A nanobody against an AlpA family transcriptional regulator

The target is an AlpA family transcriptional regulator from Micromonosporaceae, possibly a single domain of it. Its sequence is: MVRRRLYGSAELQERLGVSRVRVVQLTSRPDFPEPFDRLAGGSVWLVEDVEAWISEHQPWKARGADEPPPPED

The binder is a nanobody that starts as: QVQLVESGGGSVQAGGSLRLSCAASGYTSSILSIAWFRQAPGKGDERVAVINTRSGSTNYADSVKGRFTISQDNAKNTVYLQMNSLKPEDTALYYCASLYLDSSGEYSSNWGQGTQVTVSS

Modelled complex:
């Protein structure tokens, strides 16, 4: 038996350091991972899926990362 | 603690049907939803279907819509995946997972060991 943790919307806000509105924008992207389920209080995602997405799209936020964020345009 | 045991896997010809079972035991009152995932050789994991065990709402991956049906029997703490019109592409290890709130109020999941489904052309 394996336990795996999940993020809800509040956990994503904390993990990404962004507002609720920004979480909605990010989680609405076609490349954001499919949630485990959509609950009445919001969607929930596997931590592993979100962390993989972060590593691909925001590598400066990945665990163990020490590179600065990429410059904006 | 919730335990999940899958059964019903096997080998079938293309076009055939199988019914998978995911039997939950232990602290089942905390379960919010149960999902079926699959992992095919050389591919990542795919969520196949999910059922909210309280409301009965379901959702399916596009690849299985119209062919697979998830259902539950709350009296038996069991969730089923009816798999019809099977294709060789459906060959995978199928496993179920429960979504629950733990004692700290955080979302967590428990995962079964899986049952193999093999579809021959």
């Amino acid at each position: 038996m394996v336990r795996r943790r999940l993020y809800g919307s509040a956990e994503l806000q904390e993990r990404l350091g962004v507002s609720r509105v920004r979480v909605v924008q990010l989680t609405s992207r076609p490349d954001f991972p499919e949630p485990f389920d959509r609950l009445a209080g919001g969607s929930v995602w596997l931590v592993e899926d979100v962390e993989a997405w972060i590593s691909e799209h925001q590598p400066w936020k990945a665990r163990g990362a020490d590179e600065p964020p990429p410059p904006e345009d | 603690q919730v335990q999940l045991v899958e059964s019903g896997g096997g080998s079938v010809q293309a076009g055939g049907s199988l019914r998978l079972s995911c039997a939950a035991s232990g602290y089942t009152s905390s379960i919010l939803s149960i999902a079926w995932f699959r992992q095919a050789p050389g591919k990542g994991d795919e969520r196949v279907a999910v059922i909210n065990t309280r409301s009965g709402s379901t959702n399916y991956a596009d690849s299985v819509k119209g062919r697979f049906t998830i259902s539950q029997d709350n009296a038996k703490n069991t969730v089923y995946l009816q798999m019809n019109s099977l294709k060789p592409e459906d060959t995978a290890l199928y496993y179920c997972a429960s979504l629950y709130l733990d004692s700290s109020g955080e979302y967590s999941s428990n995962w079964g060991q899986g049952t193999q489904v093999t579809v021959s052309s």

Both chains are numbered sequentially, without an antibody numbering scheme. The target's site combines an arginine-rich N-terminal stretch (R3, R4, R5), hydrophobic strand residues (L6, F36, L39, V44) and the acidic D37. The nanobody meets it mainly through CDR3, helped by CDR1, CDR2 and the framework. All structures and binding effects here are computed and await experimental testing.

The starting design is the current lead. The first mutant changes V to I at position 50, E to W at 106 and Y to L at 107, and is predicted to bind far worse. In the lead, CDR2's V50 touches target D37, while in CDR3, E106 forms a salt bridge with target R5 and Y107 lies against target L6, G8, L39 and V44. The mutant has no reliable pose, but losing both the charge and the broad ring is a plausible cause.

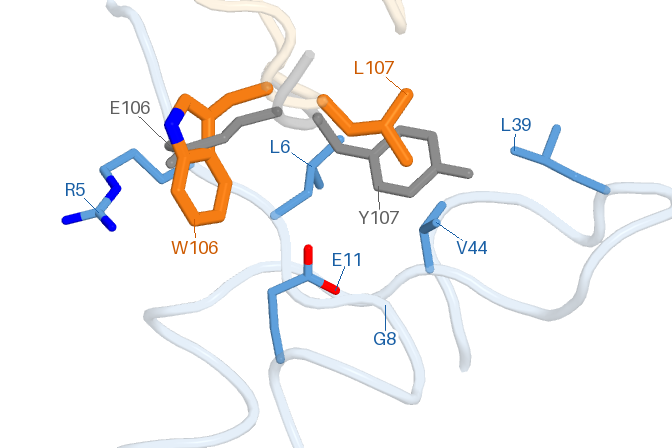
Y to L at 107 and E to W at 106, with old side chains gray, new ones orange and target residues, including R5, L6, L39 and V44, blue. Each close-up shows one of several predicted models, with close polar atoms joined by dashes; the text counts only contacts that most of the models share.

With S to N at position 33, S to D at 98 and Y to D at 100, predicted affinity falls sharply. The lead's S33, in CDR1, hydrogen-bonds to target D37, its S98 only grazes target F36, and its Y100 hydrogen-bonds to target R3. No dependable complex emerges, so adding acids does not automatically suit this basic site.

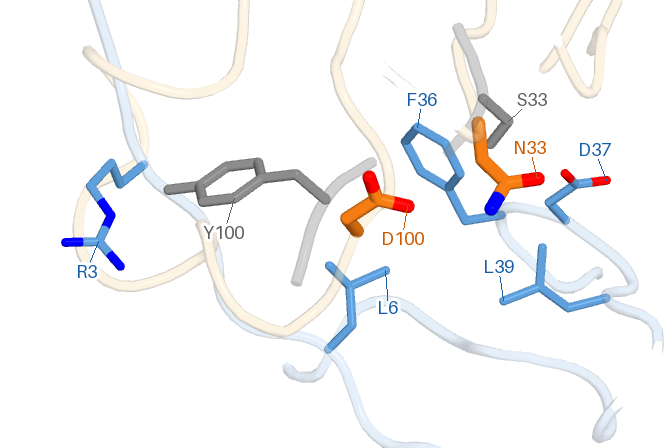
Y to D at 100 and S to N at 33, laid onto the earlier pose, near target R3 and D37.

Changing L to A at position 99, Y to R at 107 and S to H at 108 is expected to hurt badly. The lead's L99 nestles among target L6, F36, L39 and V44, and its S108 hydrogen-bonds to target R3 and the R4 backbone. The mutant's placement is uncertain, but alanine probably underfills the hydrophobic patch while arginine brings charge to it.

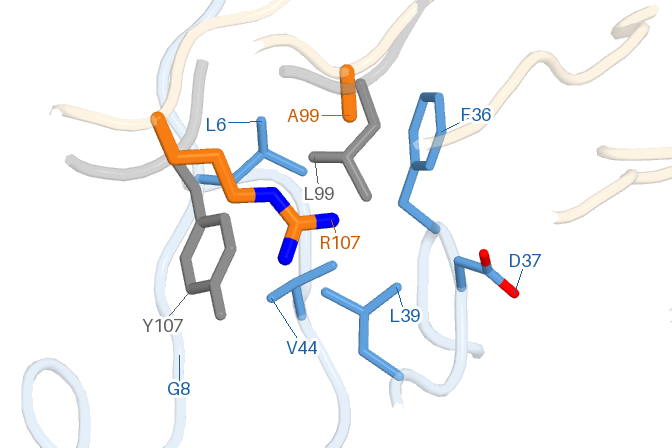
Y to R at 107 and L to A at 99, laid onto the earlier pose, near target L6, F36, L39 and V44.

A mutant with Y to R at position 107 and S to Q at 108 is predicted to be strongly deleterious. Keeping the binder's L99 does not secure a pose. Arginine may be a poor substitute for a ring covering nonpolar surface, although glutamine could contribute.

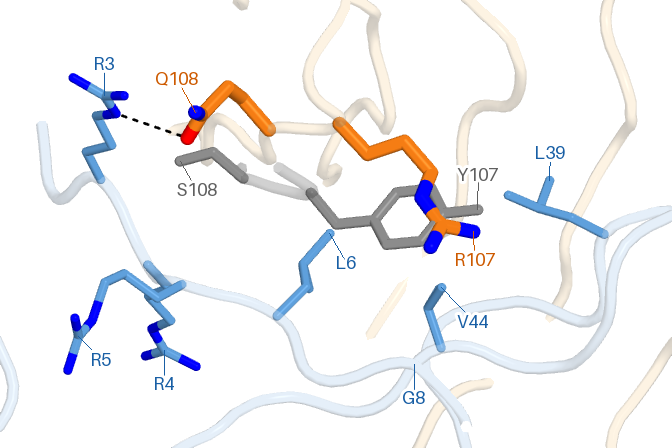
Y to R at 107 and S to Q at 108, near target R3, R4, L6 and L39.

A to K at position 35 with S to D at 109 is predicted to bind much worse. The lead's A35 touches target F36, and its S109 pairs backbone to backbone with target R4. Both changes put charge in what are probably close quarters, and the complex cannot be modelled with confidence.

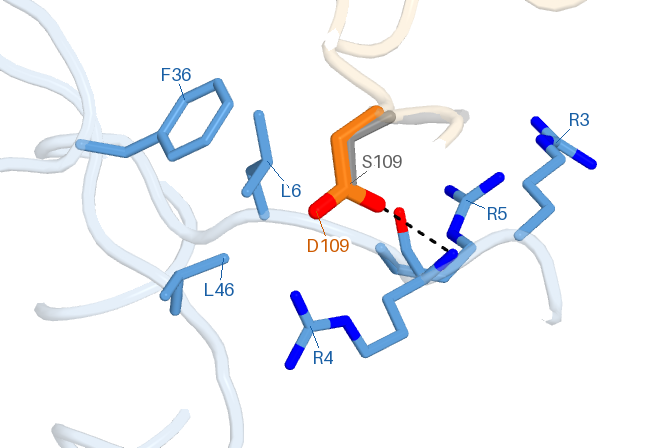
S to D at 109, near target R4, L6 and F36.

Predicted affinity also drops steeply for A to S at position 35 with Y to R at 107. No convincing pose appears. Serine is a mild change beside target F36, so suspicion rests on the recurring arginine.

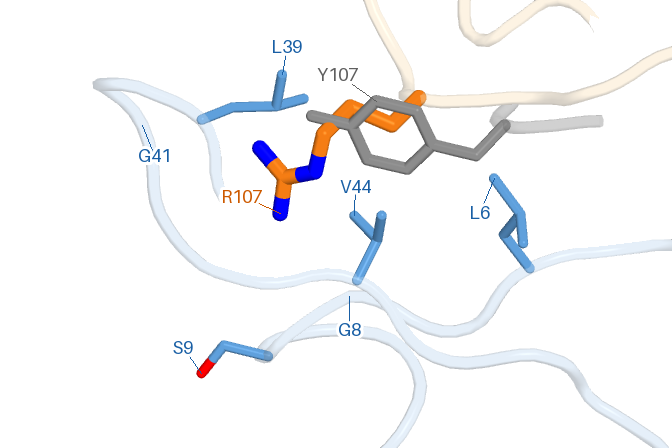
Y to R at 107, near target L6, G8, L39 and V44.

The pair A to L at position 97 and S to M at 108 is far inferior by the score. The lead's A97 touches target F36. Branched leucine might crowd that ring, and methionine lacks serine's hydrogen-bonding hydroxyl, but without a trustworthy pose the cause stays open.

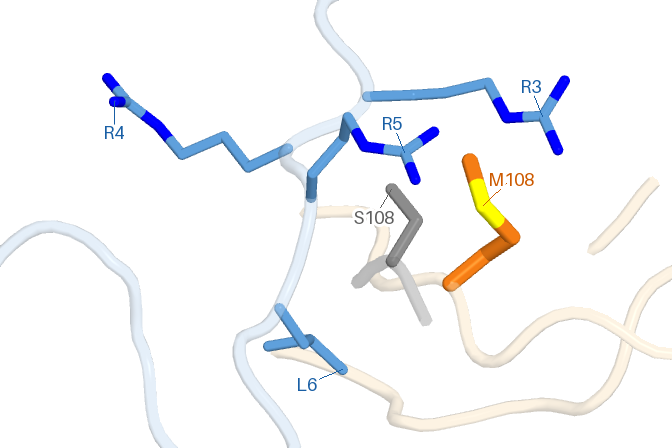
S to M at 108, near target R3, R4 and R5.

The next mutant carries V to K at position 50, L to V at 99 and S to W at 108, and is predicted to bind far better. Where valine merely touched target D37, K50 adds a salt bridge to it and a hydrogen bond to the target's R38 backbone. V99 keeps target L6, F36 and L39, trading V44 for D37. W108 gives up serine's hydrogen bonds to lie against target R3, R4 and R5, a setting that suits a large aromatic ring.

Elsewhere, the binder's L32 reaches target L39 and its S109 gains target L6 and F36, while its A35 and A97 lose F36. Credit cannot be divided among the changes, and all are carried into the current lead.

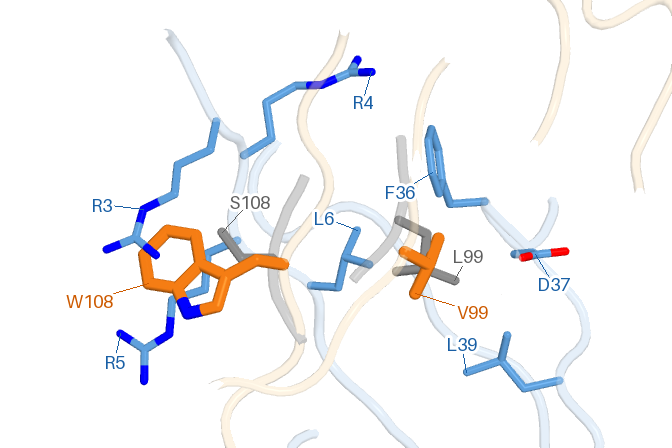
L to V at 99 and S to W at 108, near target R3, R4, R5, L6, F36 and L39.

Against this lead, Y to I at position 100 with W to G at 108 is expected to hurt greatly. Isoleucine cannot make tyrosine's hydrogen bond to target R3, and glycine offers the arginines no side chain. Weakening both holds on this stretch may explain the lack of a reliable pose.

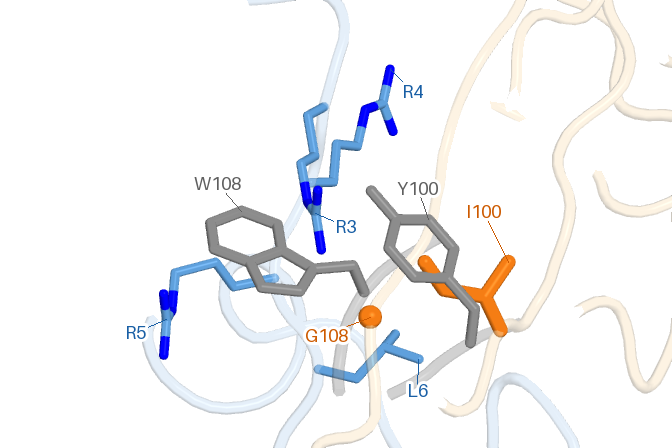
W to G at 108 and Y to I at 100, near target R3, R4 and R5.

K to R at position 50 with S to D at 109 is predicted to be highly deleterious, and the binding mode is unresolved. Arginine preserves the charge facing target D37, though with a different shape. Aspartate, now beside target L6 and F36, seems the likelier problem.

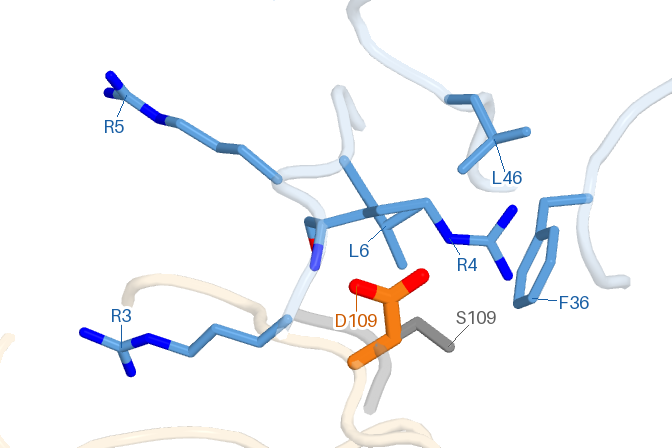
S to D at 109, laid onto the earlier pose, near target R4, L6 and F36.

For E to Y at position 106 with S to D at 109, predicted affinity falls a long way. Tyrosine cannot keep the salt bridge to target R5. As in every mutant so far with aspartate at 109, no credible pose forms, suggesting that the neighboring hydrophobic residues disfavor an acid.

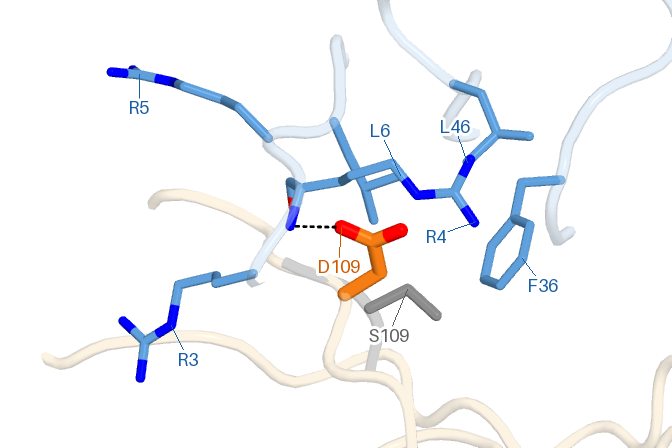
S to D at 109, near target R4, L6 and F36.

K to S at position 50 with W to F at 108 is predicted to bind far worse. Serine hydrogen-bonds to target D37 but loses the salt bridge and the bond to the target's R38 backbone. Phenylalanine reaches target R3 and R5 but misses R4. The binder's D102 gains a salt bridge to target R3 as its Y100 lets go, which apparently does not compensate.

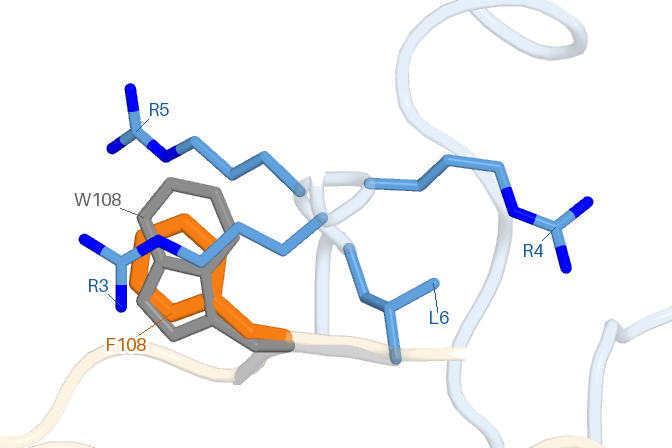
W to F at 108, near target R3, R4 and R5.

Combining K to H at position 50 with V to A at 99 is expected to hurt severely. The pose is uncertain, but shorter, mostly neutral histidine is unlikely to reproduce lysine's pairing with target D37, and alanine probably leaves a gap beside target L6, F36 and L39.

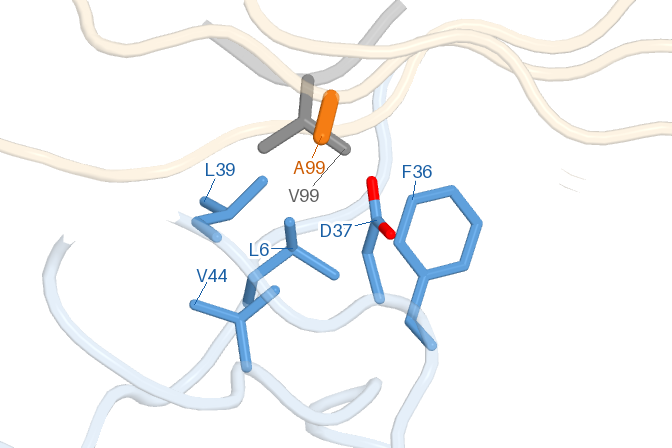
V to A at 99, near target L6, F36, D37 and L39.

A mutant with A to M at position 97 and S to A at 109 is predicted to bind better. The lead's A97 has no steady contact, whereas M97 reaches target F36, perhaps because its flexible chain adapts where the leucine tried earlier might not. A109 retains the backbone bond to target R4 and the contact with F36, though it loses L6. The binder's W111 also gains target M1. Both changes enter the current lead, with their separate contributions unknown.

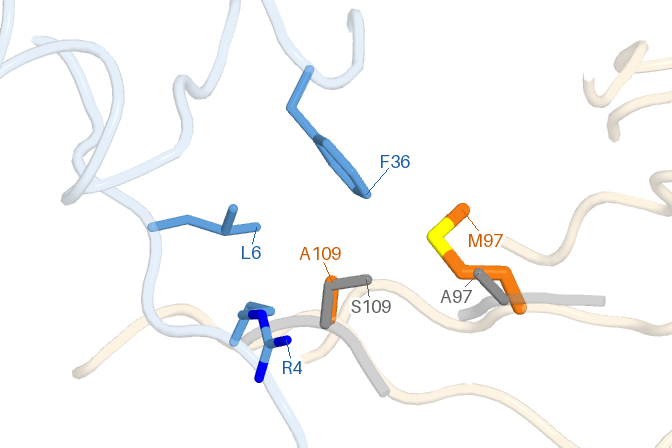
S to A at 109 and A to M at 97, near target R4, L6 and F36.

With K to V at position 50 and E to Y at 106, the design is predicted to bind much worse. Valine scarcely reaches target D37, and tyrosine rests against target R5 without pairing charges. Losing both salt bridges probably outweighs a new hydrogen bond from the binder's R47 to the target's F36 backbone.

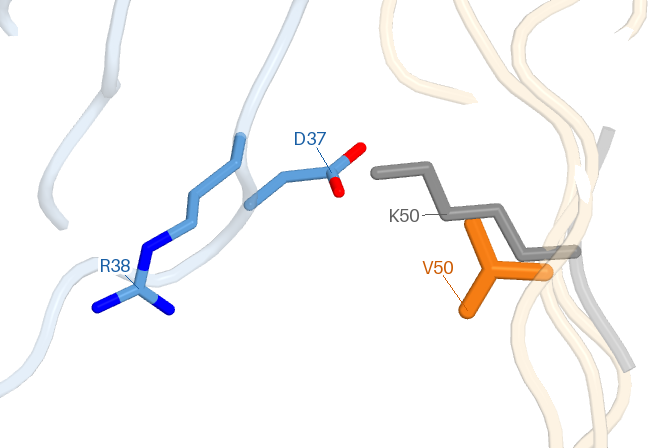
K to V at 50, near target D37 and R38.

Y to T at position 107 with A to S at 109 is predicted to be strongly deleterious and yields no dependable pose. Earlier leads accommodate serine at 109, which points toward threonine. It is probably too small to span target L6, G8, E11, L39 and V44 as tyrosine does.

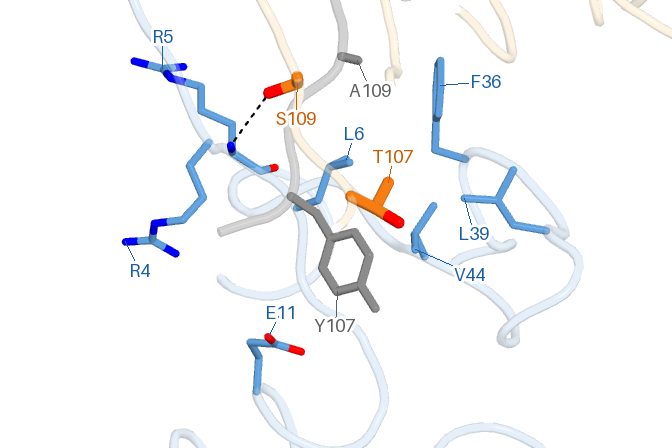
Y to T at 107 and A to S at 109, near target R4, L6, E11, L39 and V44.

The best design overall carries K50, M97, V99, W108 and A109. It has a confidently modelled interface and is predicted to bind far better than the start. Its sequence is: QVQLVESGGGSVQAGGSLRLSCAASGYTSSILSIAWFRQAPGKGDERVAKINTRSGSTNYADSVKGRFTISQDNAKNTVYLQMNSLKPEDTALYYCMSVYLDSSGEYWANWGQGTQVTVSS

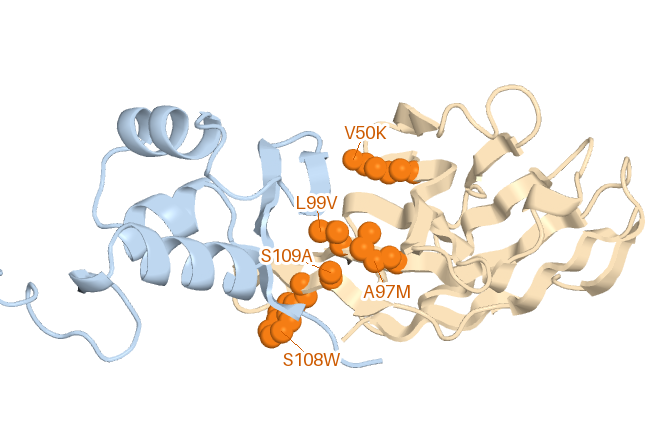
The final complex, with the target pale blue, the binder pale orange and side chains that differ from the start as orange spheres.

For this target, the predictions favor a hydrophobic center flanked by matched charges. The binder's Y107 and a medium aliphatic residue at 99 cover the patch around target L6 and L39, while M97 and a small, uncharged residue at 109 meet target F36. The backbones at 107 and 109 pair with target L6 and R4. The target's arginines are best served by W108, the hydrogen-bonding Y100 and the acidic E106, and its D37 by the binder's K50, supported by S33 and R47.

With the caution that no change is tested alone, the predictions argue against replacing Y107, shrinking 99 to alanine, placing aspartate at 109, or giving up the salt bridges at 50 and 106.